# Nanobody variants against an ArnR1-like winged helix-turn-helix protein

The target, an ArnR1-like winged helix-turn-helix domain-containing protein from a Candidatus Woesearchaeota archaeon: MISDVAYLTRSEKKKQILQILEKPKTPTQISKLLKMHRSSASKILLQMEKKQFVKCLNPDDKMARYYQATEKGLKVLKELEEIEK

The starting nanobody, numbered sequentially rather than by an antibody scheme: QVQLQESGGGLVQPGGSLRLSCAASGSTSSIEYMGWYRQPPGKQREWVATISRLGNAVYADSVKGRFAISRDNAKNTVYLQMNDLKPEDTAVYYCNAMTERSRSWGQGTQVTVSS

Predicted starting complex, target first:
């Protein structure tokens, strides 16, 4: 989707988060890998979940929430990466 | 629509093992994740494990190292291998399938760990 690709191009952090979520990670793991505040990672994950780019795999767990890129998210990421070549 | 059928529950002594199965039918190509939840007697349902279509698995801390989730894509079935069972694992176990916008649940299978 053109609007979905544009959504990712407006934020390098959203692109980077999606790139590392081919395998599940917690907001804490994401914050360490991308050298960002955990609260910023959590906020971005919630925004991306609303766009269905990522999904929480254990939404009822209170302690360690795992996120992973959806098939939609990975498809849009692949489209963006082809455009940027 | 996705339909889920659990099996493999039963009565087992502490330290024993059980293997739960969950067969999915219907619109199975829309399933992105499958998992297990459990509801202990008199308590709220709690998450146990989730596995992605590609086989990436995550577990609740209380079952890490004792439980293993796996899937057979050809049979549209996920399994929960439960080892070193403890009385606190007693619960109704529910299979869950997650699509882009919805969650489907099975009817549940009883696991009882008692001496």
């Amino acid at each position: 989707m053109i609007s979905d690709v544009a959504y990712l191009t407006r934020s390098e952090k959203k692109k980077q988060i999606l790139q590392i979520l081919e395998k599940p990670k917690t907001p804490t793991q994401i914050s360490k890998l991308l050298k960002m505040h955990r609260s910023s990672a959590s906020k971005i994950l919630l925004q991306m979940e609303k766009k269905q780019f990522v999904k929480c795999l254990n939404p009822d767990d209170k302690m360690a929430r795992y996120y992973q890129a959806t098939e939609k998210g990975l498809k849009v990421l692949k489209e963006l990466e082809e455009i940027e070549k | 629509q996705v339909q889920l059928q659990e099996s493999g529950g039963g009565l087992v002594q502490p330290g024993g093992s059980l293997r739960l199965s969950c067969a999915a039918s219907g619109s199975t190509s829309s399933i992105e994740y499958m998992g297990w939840y459990r509801q202990p007697p008199g308590k709220q349902r709690e998450w146990v494990a989730t596995i992605s279509r590609l086989g990436n698995a995550v577990y609740a801390d209380s079952v890490k190292g004792r439980f293993a989730i796996s899937r057979d894509n050809a049979k549209n079935t996920v399994y929960l291998q439960m080892n070193d069972l403890k009385p606190e694992d007693t619960a109704v176990y529910y299979c869950n399938a997650m699509t882009e916008r919805s969650r489907s649940w099975g009817q549940g299978t009883q696991v009882t760990v008692s001496s």

All structures and binding effects here are computed predictions, not experimental findings.

## 1. Arg101→Tyr

Binder Arg101, in CDR3, has no steady target contact. How does Arg101→Tyr affect recognition?

Predicted recognition is essentially unchanged, so the starting design remains the parent. Tyrosine only grazes target Gln52 and Lys55, probably too lightly to matter.

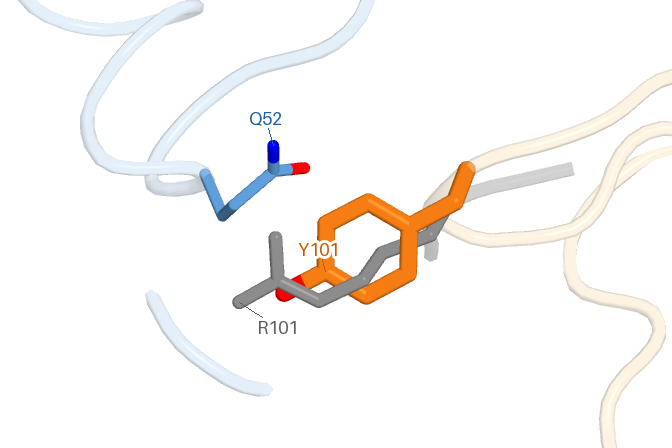
Arg101→Tyr beside target Gln52, with the old side chain gray, the new one orange and target residues blue. Throughout, dashed lines are the polar contacts of just the one model drawn; the text counts only contacts that most of the models share.

## 2. Tyr33→Trp

Binder Tyr33, in CDR1, rests against target Lys55 and Leu57. Would Tyr33→Trp bind better or worse?

Better, the model predicts, and this variant becomes the parent. Tryptophan keeps both contacts, reaches target Thr70 and hydrogen-bonds to Gln68. Its larger ring system likely covers more of this surface while supplying an NH donor. Nearby contacts adjust, with binder Glu100 now engaging target Thr70 and Lys72.

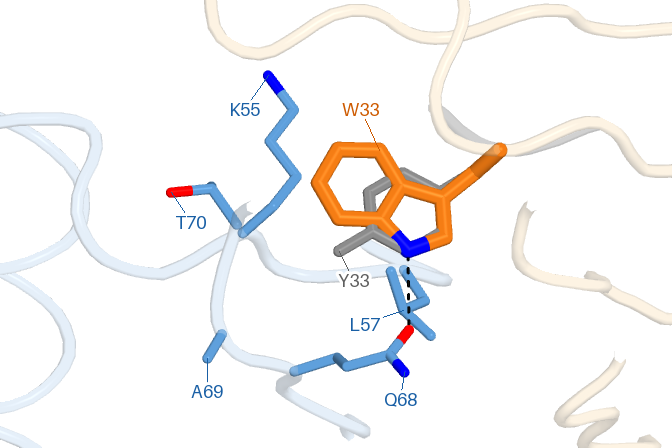
Tyr33→Trp with target Lys55, Leu57, Gln68 and Thr70.

## 3. Thr50→Arg + Glu100→Pro

Binder Thr50, in CDR2, touches target Leu57 and hydrogen-bonds to its backbone. Glu100, in CDR3, contacts target Thr70 and bonds to the Lys72 backbone. Does swapping both tighten binding?

No, predicted binding is far weaker, and the parent stays. No reliable binding arrangement emerges. Arginine may crowd Leu57, or proline may distort CDR3, but their effects cannot be separated.

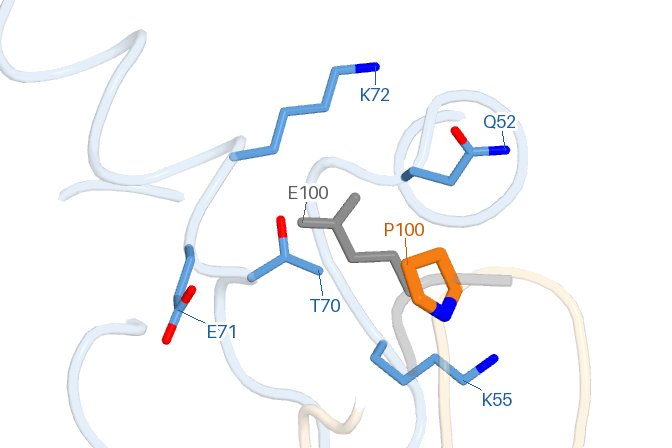
Glu100→Pro, overlaid on the parent's pose, with target Gln52, Lys55, Thr70 and Lys72.

## 4. Glu100→Leu

What happens to recognition if binder Glu100, with its contacts to target Thr70 and Lys72, becomes leucine?

Modelled recognition looks the same, and the swap is not kept. Leucine lies against target Gln52 and Thr70, and its backbone hydrogen-bonds to Lys55. These contacts appear to offset the lost Lys72 bond, suggesting that the charge is dispensable.

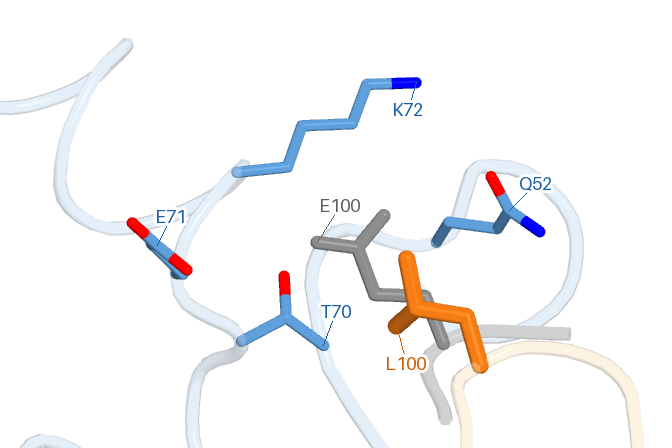
Glu100→Leu with target Gln52, Thr70 and Lys72.

## 5. Trp33→Val + Arg101→Ser

Binder Trp33 spans target Lys55, Leu57, Gln68 and Thr70, while Arg101 now leans on target Gln52. Would shrinking both give better or worse binding?

Far worse, by prediction, so the parent stands. The model cannot place this variant with confidence. Losing the broad tryptophan ring is a plausible cause, though neither swap is tested alone.

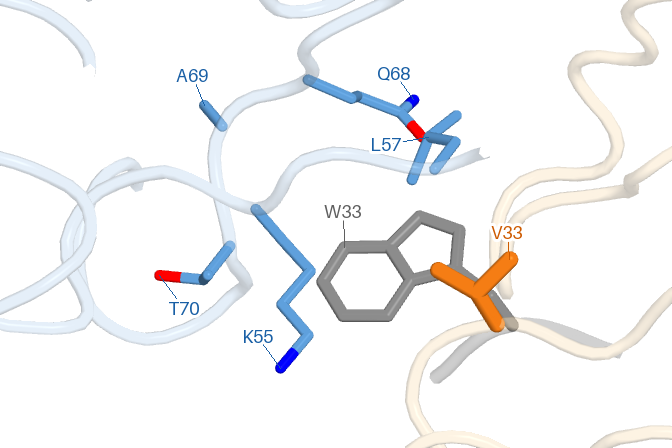
Trp33→Val, overlaid on the parent's pose, with target Lys55, Leu57, Gln68 and Thr70.

## 6. Ser52→Asp

Binder Ser52, in CDR2, only brushes target Gln68. Does Ser52→Asp bind more tightly?

Yes, tighter binding is predicted, and this becomes the parent. Aspartate sits against Gln68 and hydrogen-bonds to it, probably because it reaches farther than serine. Binder Asn56 loses its contact with target Pro24.

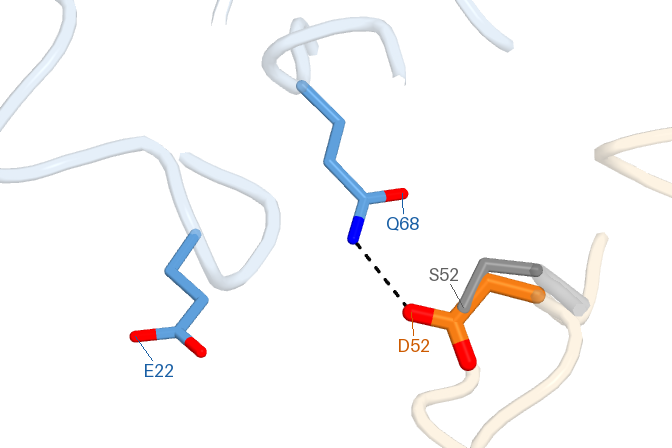
Ser52→Asp with target Glu22 and Gln68.

## 7. Asn56→Ser

Binder Asn56, in CDR2, now rests on target Lys23. How does Asn56→Ser affect recognition?

Predicted recognition suffers greatly, and asparagine stays. No dependable complex is found. Serine may be too short to reach this target loop, although that contact hardly explains so large a loss.

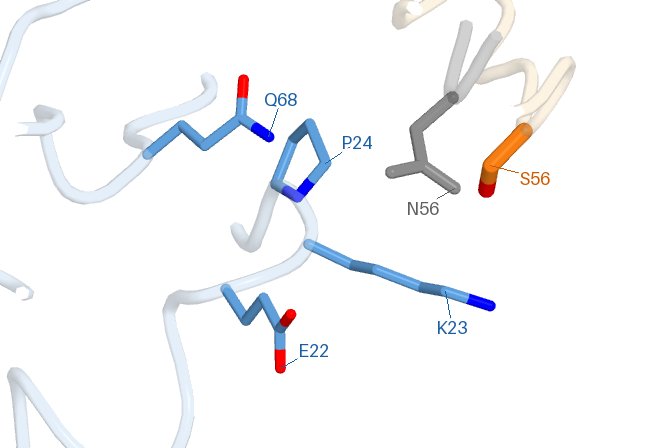
Asn56→Ser with target Glu22, Lys23 and Pro24.

## 8. Asp52→Thr

Binder Asp52 touches and hydrogen-bonds to target Gln68. Would Asp52→Thr bind better or worse?

The prediction is far worse, so aspartate remains. Threonine contacts target Leu57 instead of Gln68, and binder Glu32 loses its hold on target Glu71. A short side chain branched close to the backbone seems poorly shaped to reach Gln68.

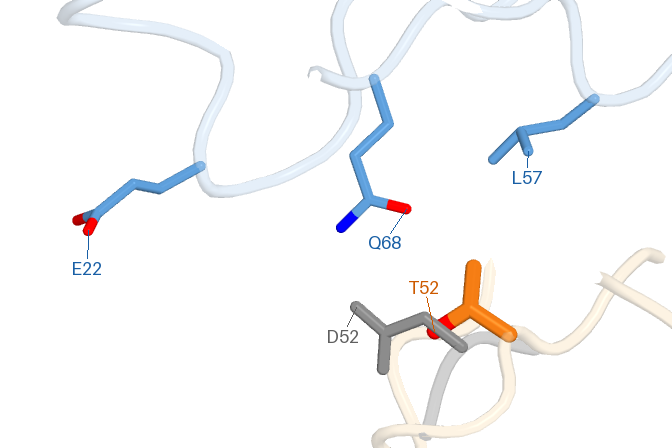
Asp52→Thr with target Glu22, Leu57 and Gln68.

## 9. Arg103→Asn

Binder Arg103, in CDR3, lies against target Pro59 and forms a salt bridge with Asp60. Does Arg103→Asn tighten binding?

No, computed binding is much weaker, and the parent is retained. Asparagine merely skims target Lys55 through Leu57 and Pro59. The binder shifts, taking its Trp33 off Lys55 and Leu57. Arginine's reach and positive charge probably help fix the orientation.

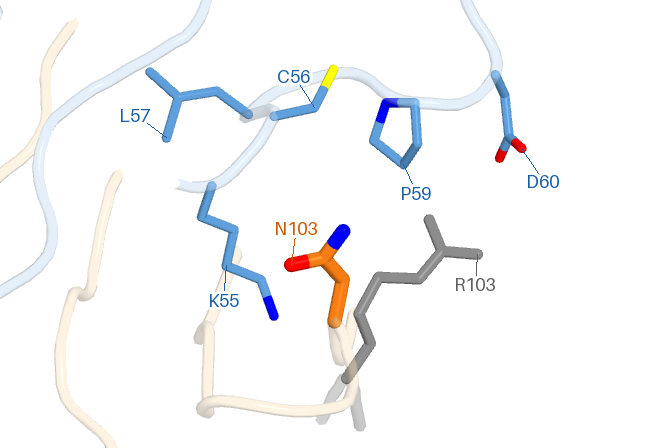
Arg103→Asn with target Lys55, Leu57, Pro59 and Asp60.

## 10. Glu100→Tyr

In this parent, binder Glu100 touches target Thr70 and hydrogen-bonds with Lys55 and Lys72. What does Glu100→Tyr do to recognition?

Predicted recognition holds about level, and the parent is unchanged. Tyrosine gives up those hydrogen bonds but covers target Gln52 and Thr70. As with leucine, packing appears able to compensate.

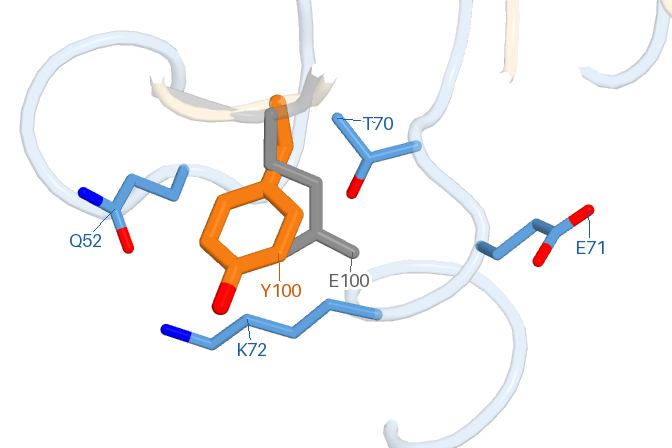
Glu100→Tyr with target Gln52, Thr70 and Lys72.

## 11. Met98→Tyr

Binder Met98, in CDR3, nestles against target Leu57. Would Met98→Tyr bind better or worse?

Far worse in the model, so methionine stays. No convincing placement emerges. A rigid ring may not fit where flexible methionine can mould itself around Leu57.

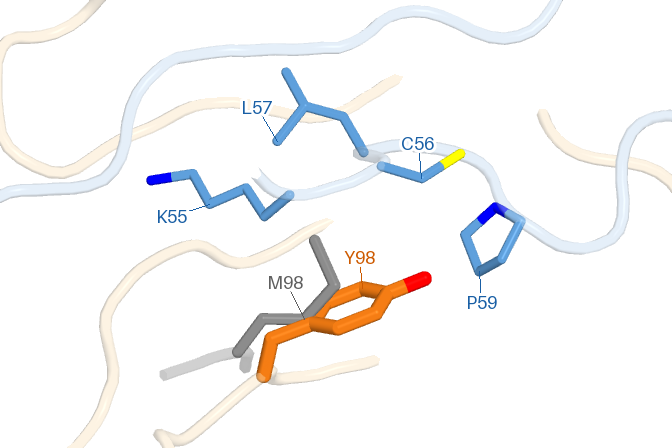
Met98→Tyr with target Lys55, Cys56, Leu57 and Pro59.

## 12. Trp33→Arg

Binder Trp33 covers target Lys55, Leu57 and Thr70 and bonds to Gln68. Does Trp33→Arg bind more tightly?

No, it is predicted to bind far less tightly and is discarded. Arginine only grazes target Gln68, Ala69 and Thr70. The binder moves, and its Asp52 loses the bond to Gln68. This patch likely needs a broad aromatic face, and positive charge may be unwelcome beside Lys55.

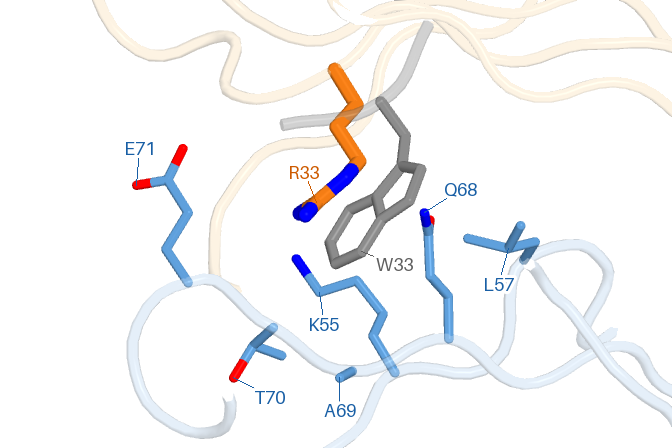
Trp33→Arg with target Lys55, Leu57, Gln68 and Thr70.

## 13. Glu100→Gly

Binder Glu100 still engages target Lys55, Thr70 and Lys72. How does recognition respond to Glu100→Gly?

Modelled recognition falls sharply, so the parent stands. Glycine makes no lasting contact, and binder Glu32 again releases target Glu71. Glutamate, leucine and tyrosine all reach Thr70, suggesting that side-chain bulk matters here. Glycine may also loosen the loop.

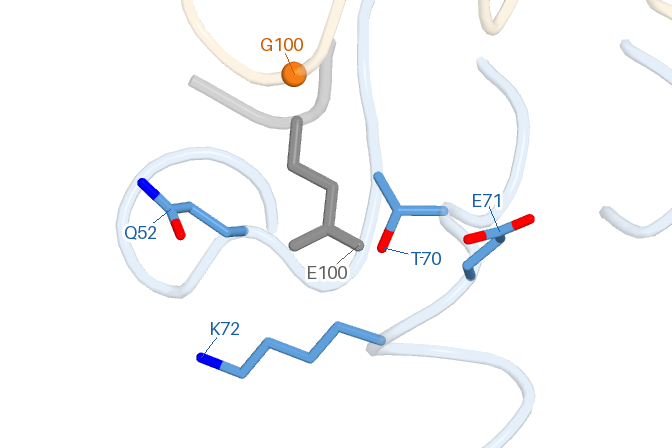
Glu100→Gly with target Gln52, Thr70 and Lys72.

## 14. Asn56→Asp

Would replacing binder Asn56, which rests on target Lys23, with aspartate give better or worse binding?

Much worse, the model predicts, and asparagine is kept. Despite its opposite charge, aspartate hardly meets Lys23, and nearby target Glu22 may repel it. Since serine also fares poorly, the site seems to favor both asparagine's length and its neutral amide.

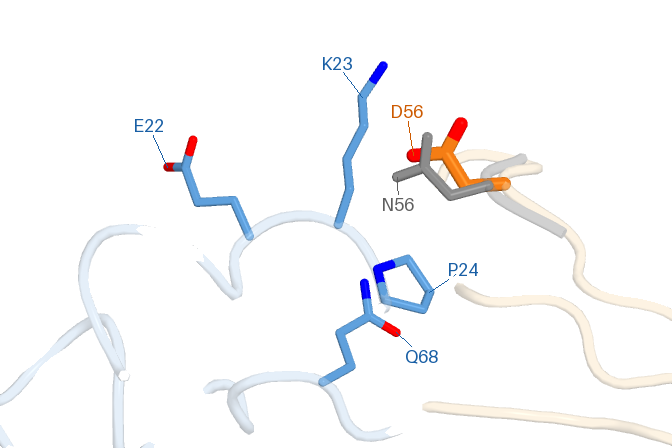
Asn56→Asp with target Glu22, Lys23 and Pro24.

## 15. Asp52→Asn + Glu100→Leu

Binder Asp52 bonds to target Gln68, while Glu100 engages target Lys55, Thr70 and Lys72. Does swapping both tighten binding?

Yes, predicted binding is tighter, and this variant becomes the parent. Asn52 stays against Gln68 without the hydrogen bond. Leu100 contacts target Gln52 and Thr70 and keeps the backbone bond to Lys55. Binder Asn56 trades its Lys23 contact for a hydrogen bond to the target Glu22 backbone.

Shedding negative charge near target Glu22 and Glu71 may help. Leu100 alone made little difference in an earlier parent, but Asn52 is never tested alone, so neither can take the credit.

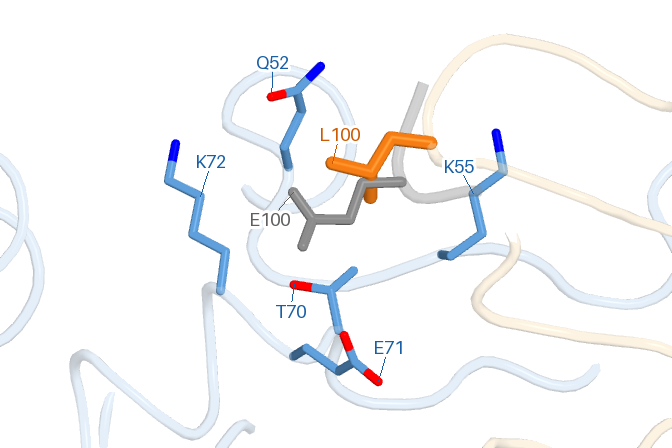
Glu100→Leu with target Gln52, Lys55, Thr70 and Lys72.

## 16. Asn52→Ser + Arg101→Ser

Binder Asn52 sits against target Gln68, and Arg101 just brushes target Gln52. How do serines at both positions affect recognition?

Predicted recognition deteriorates badly, and neither swap is kept. Binder Ser52 scarcely reaches Gln68, Ser101 has no steady contact, and Glu32 lets go of target Thr70 and Glu71. Weaker packing on Gln68 fits the earlier results, but the swap at 101 may contribute too.

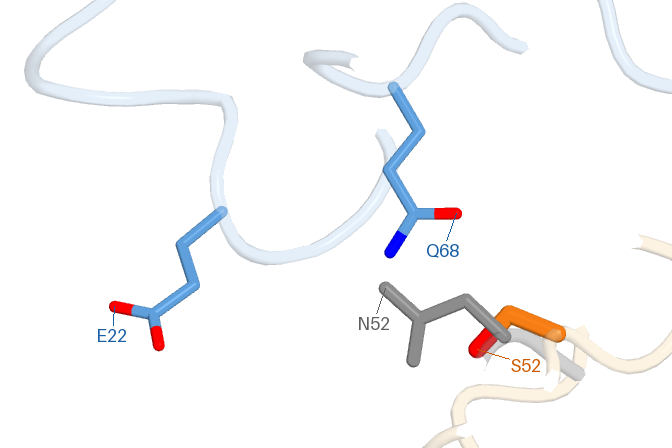
Asn52→Ser with target Glu22 and Gln68.

## 17. Thr28→Val

Binder Thr28, in CDR1, has no persistent target contact. Would Thr28→Val bind better or worse?

Neither: predicted binding is about the same, and the parent stays. Valine makes no steady contact either, presumably because this position lies outside the interface.

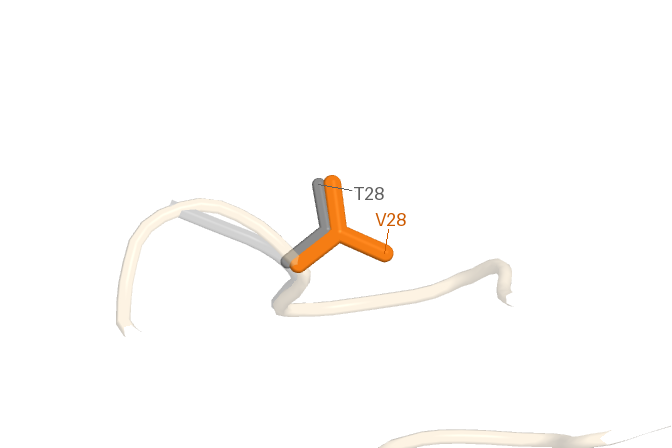
Thr28→Val, with no target residue close enough to draw.

## The resulting design

The best design is variant 15, which carries Tyr33→Trp + Ser52→Asn + Glu100→Leu relative to the start. It is predicted to bind far better than the starting nanobody, with a confidently modelled interface.

Its sequence: QVQLQESGGGLVQPGGSLRLSCAASGSTSSIEWMGWYRQPPGKQREWVATINRLGNAVYADSVKGRFAISRDNAKNTVYLQMNDLKPEDTAVYYCNAMTLRSRSWGQGTQVTVSS

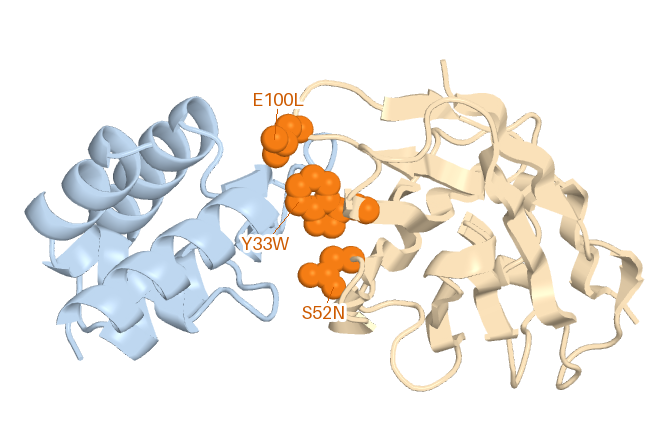
The final complex, with the target pale blue, the binder pale orange and the side chains that differ from the start as orange spheres.

## What this target wants

The predictions favor a broad aromatic at binder position 33, with tryptophan covering target Lys55, Leu57 and Thr70 and bonding to Gln68. Flexible Met98 and small Thr50 complete the packing around Leu57. Position 100 needs enough side chain to reach Thr70, but no charge.

Around this core, they favor asparagine or aspartate at binder 52 against target Gln68, asparagine at 56 beside target Glu22, and arginine at 103 for target Asp60. Binder Glu32 and Arg53 meet target Glu71, while framework Trp47 and CDR2 Val58 rest on target Tyr66, though none of these is varied.

The models argue against arginine at binder 33, threonine at 52, serine or aspartate at 56, tyrosine at 98, glycine at 100 and asparagine at 103. Evidence against Val33, Arg50, Pro100 and Ser101 comes only from paired swaps. Single swaps at the outlying positions 28 and 101 bring no predicted gain.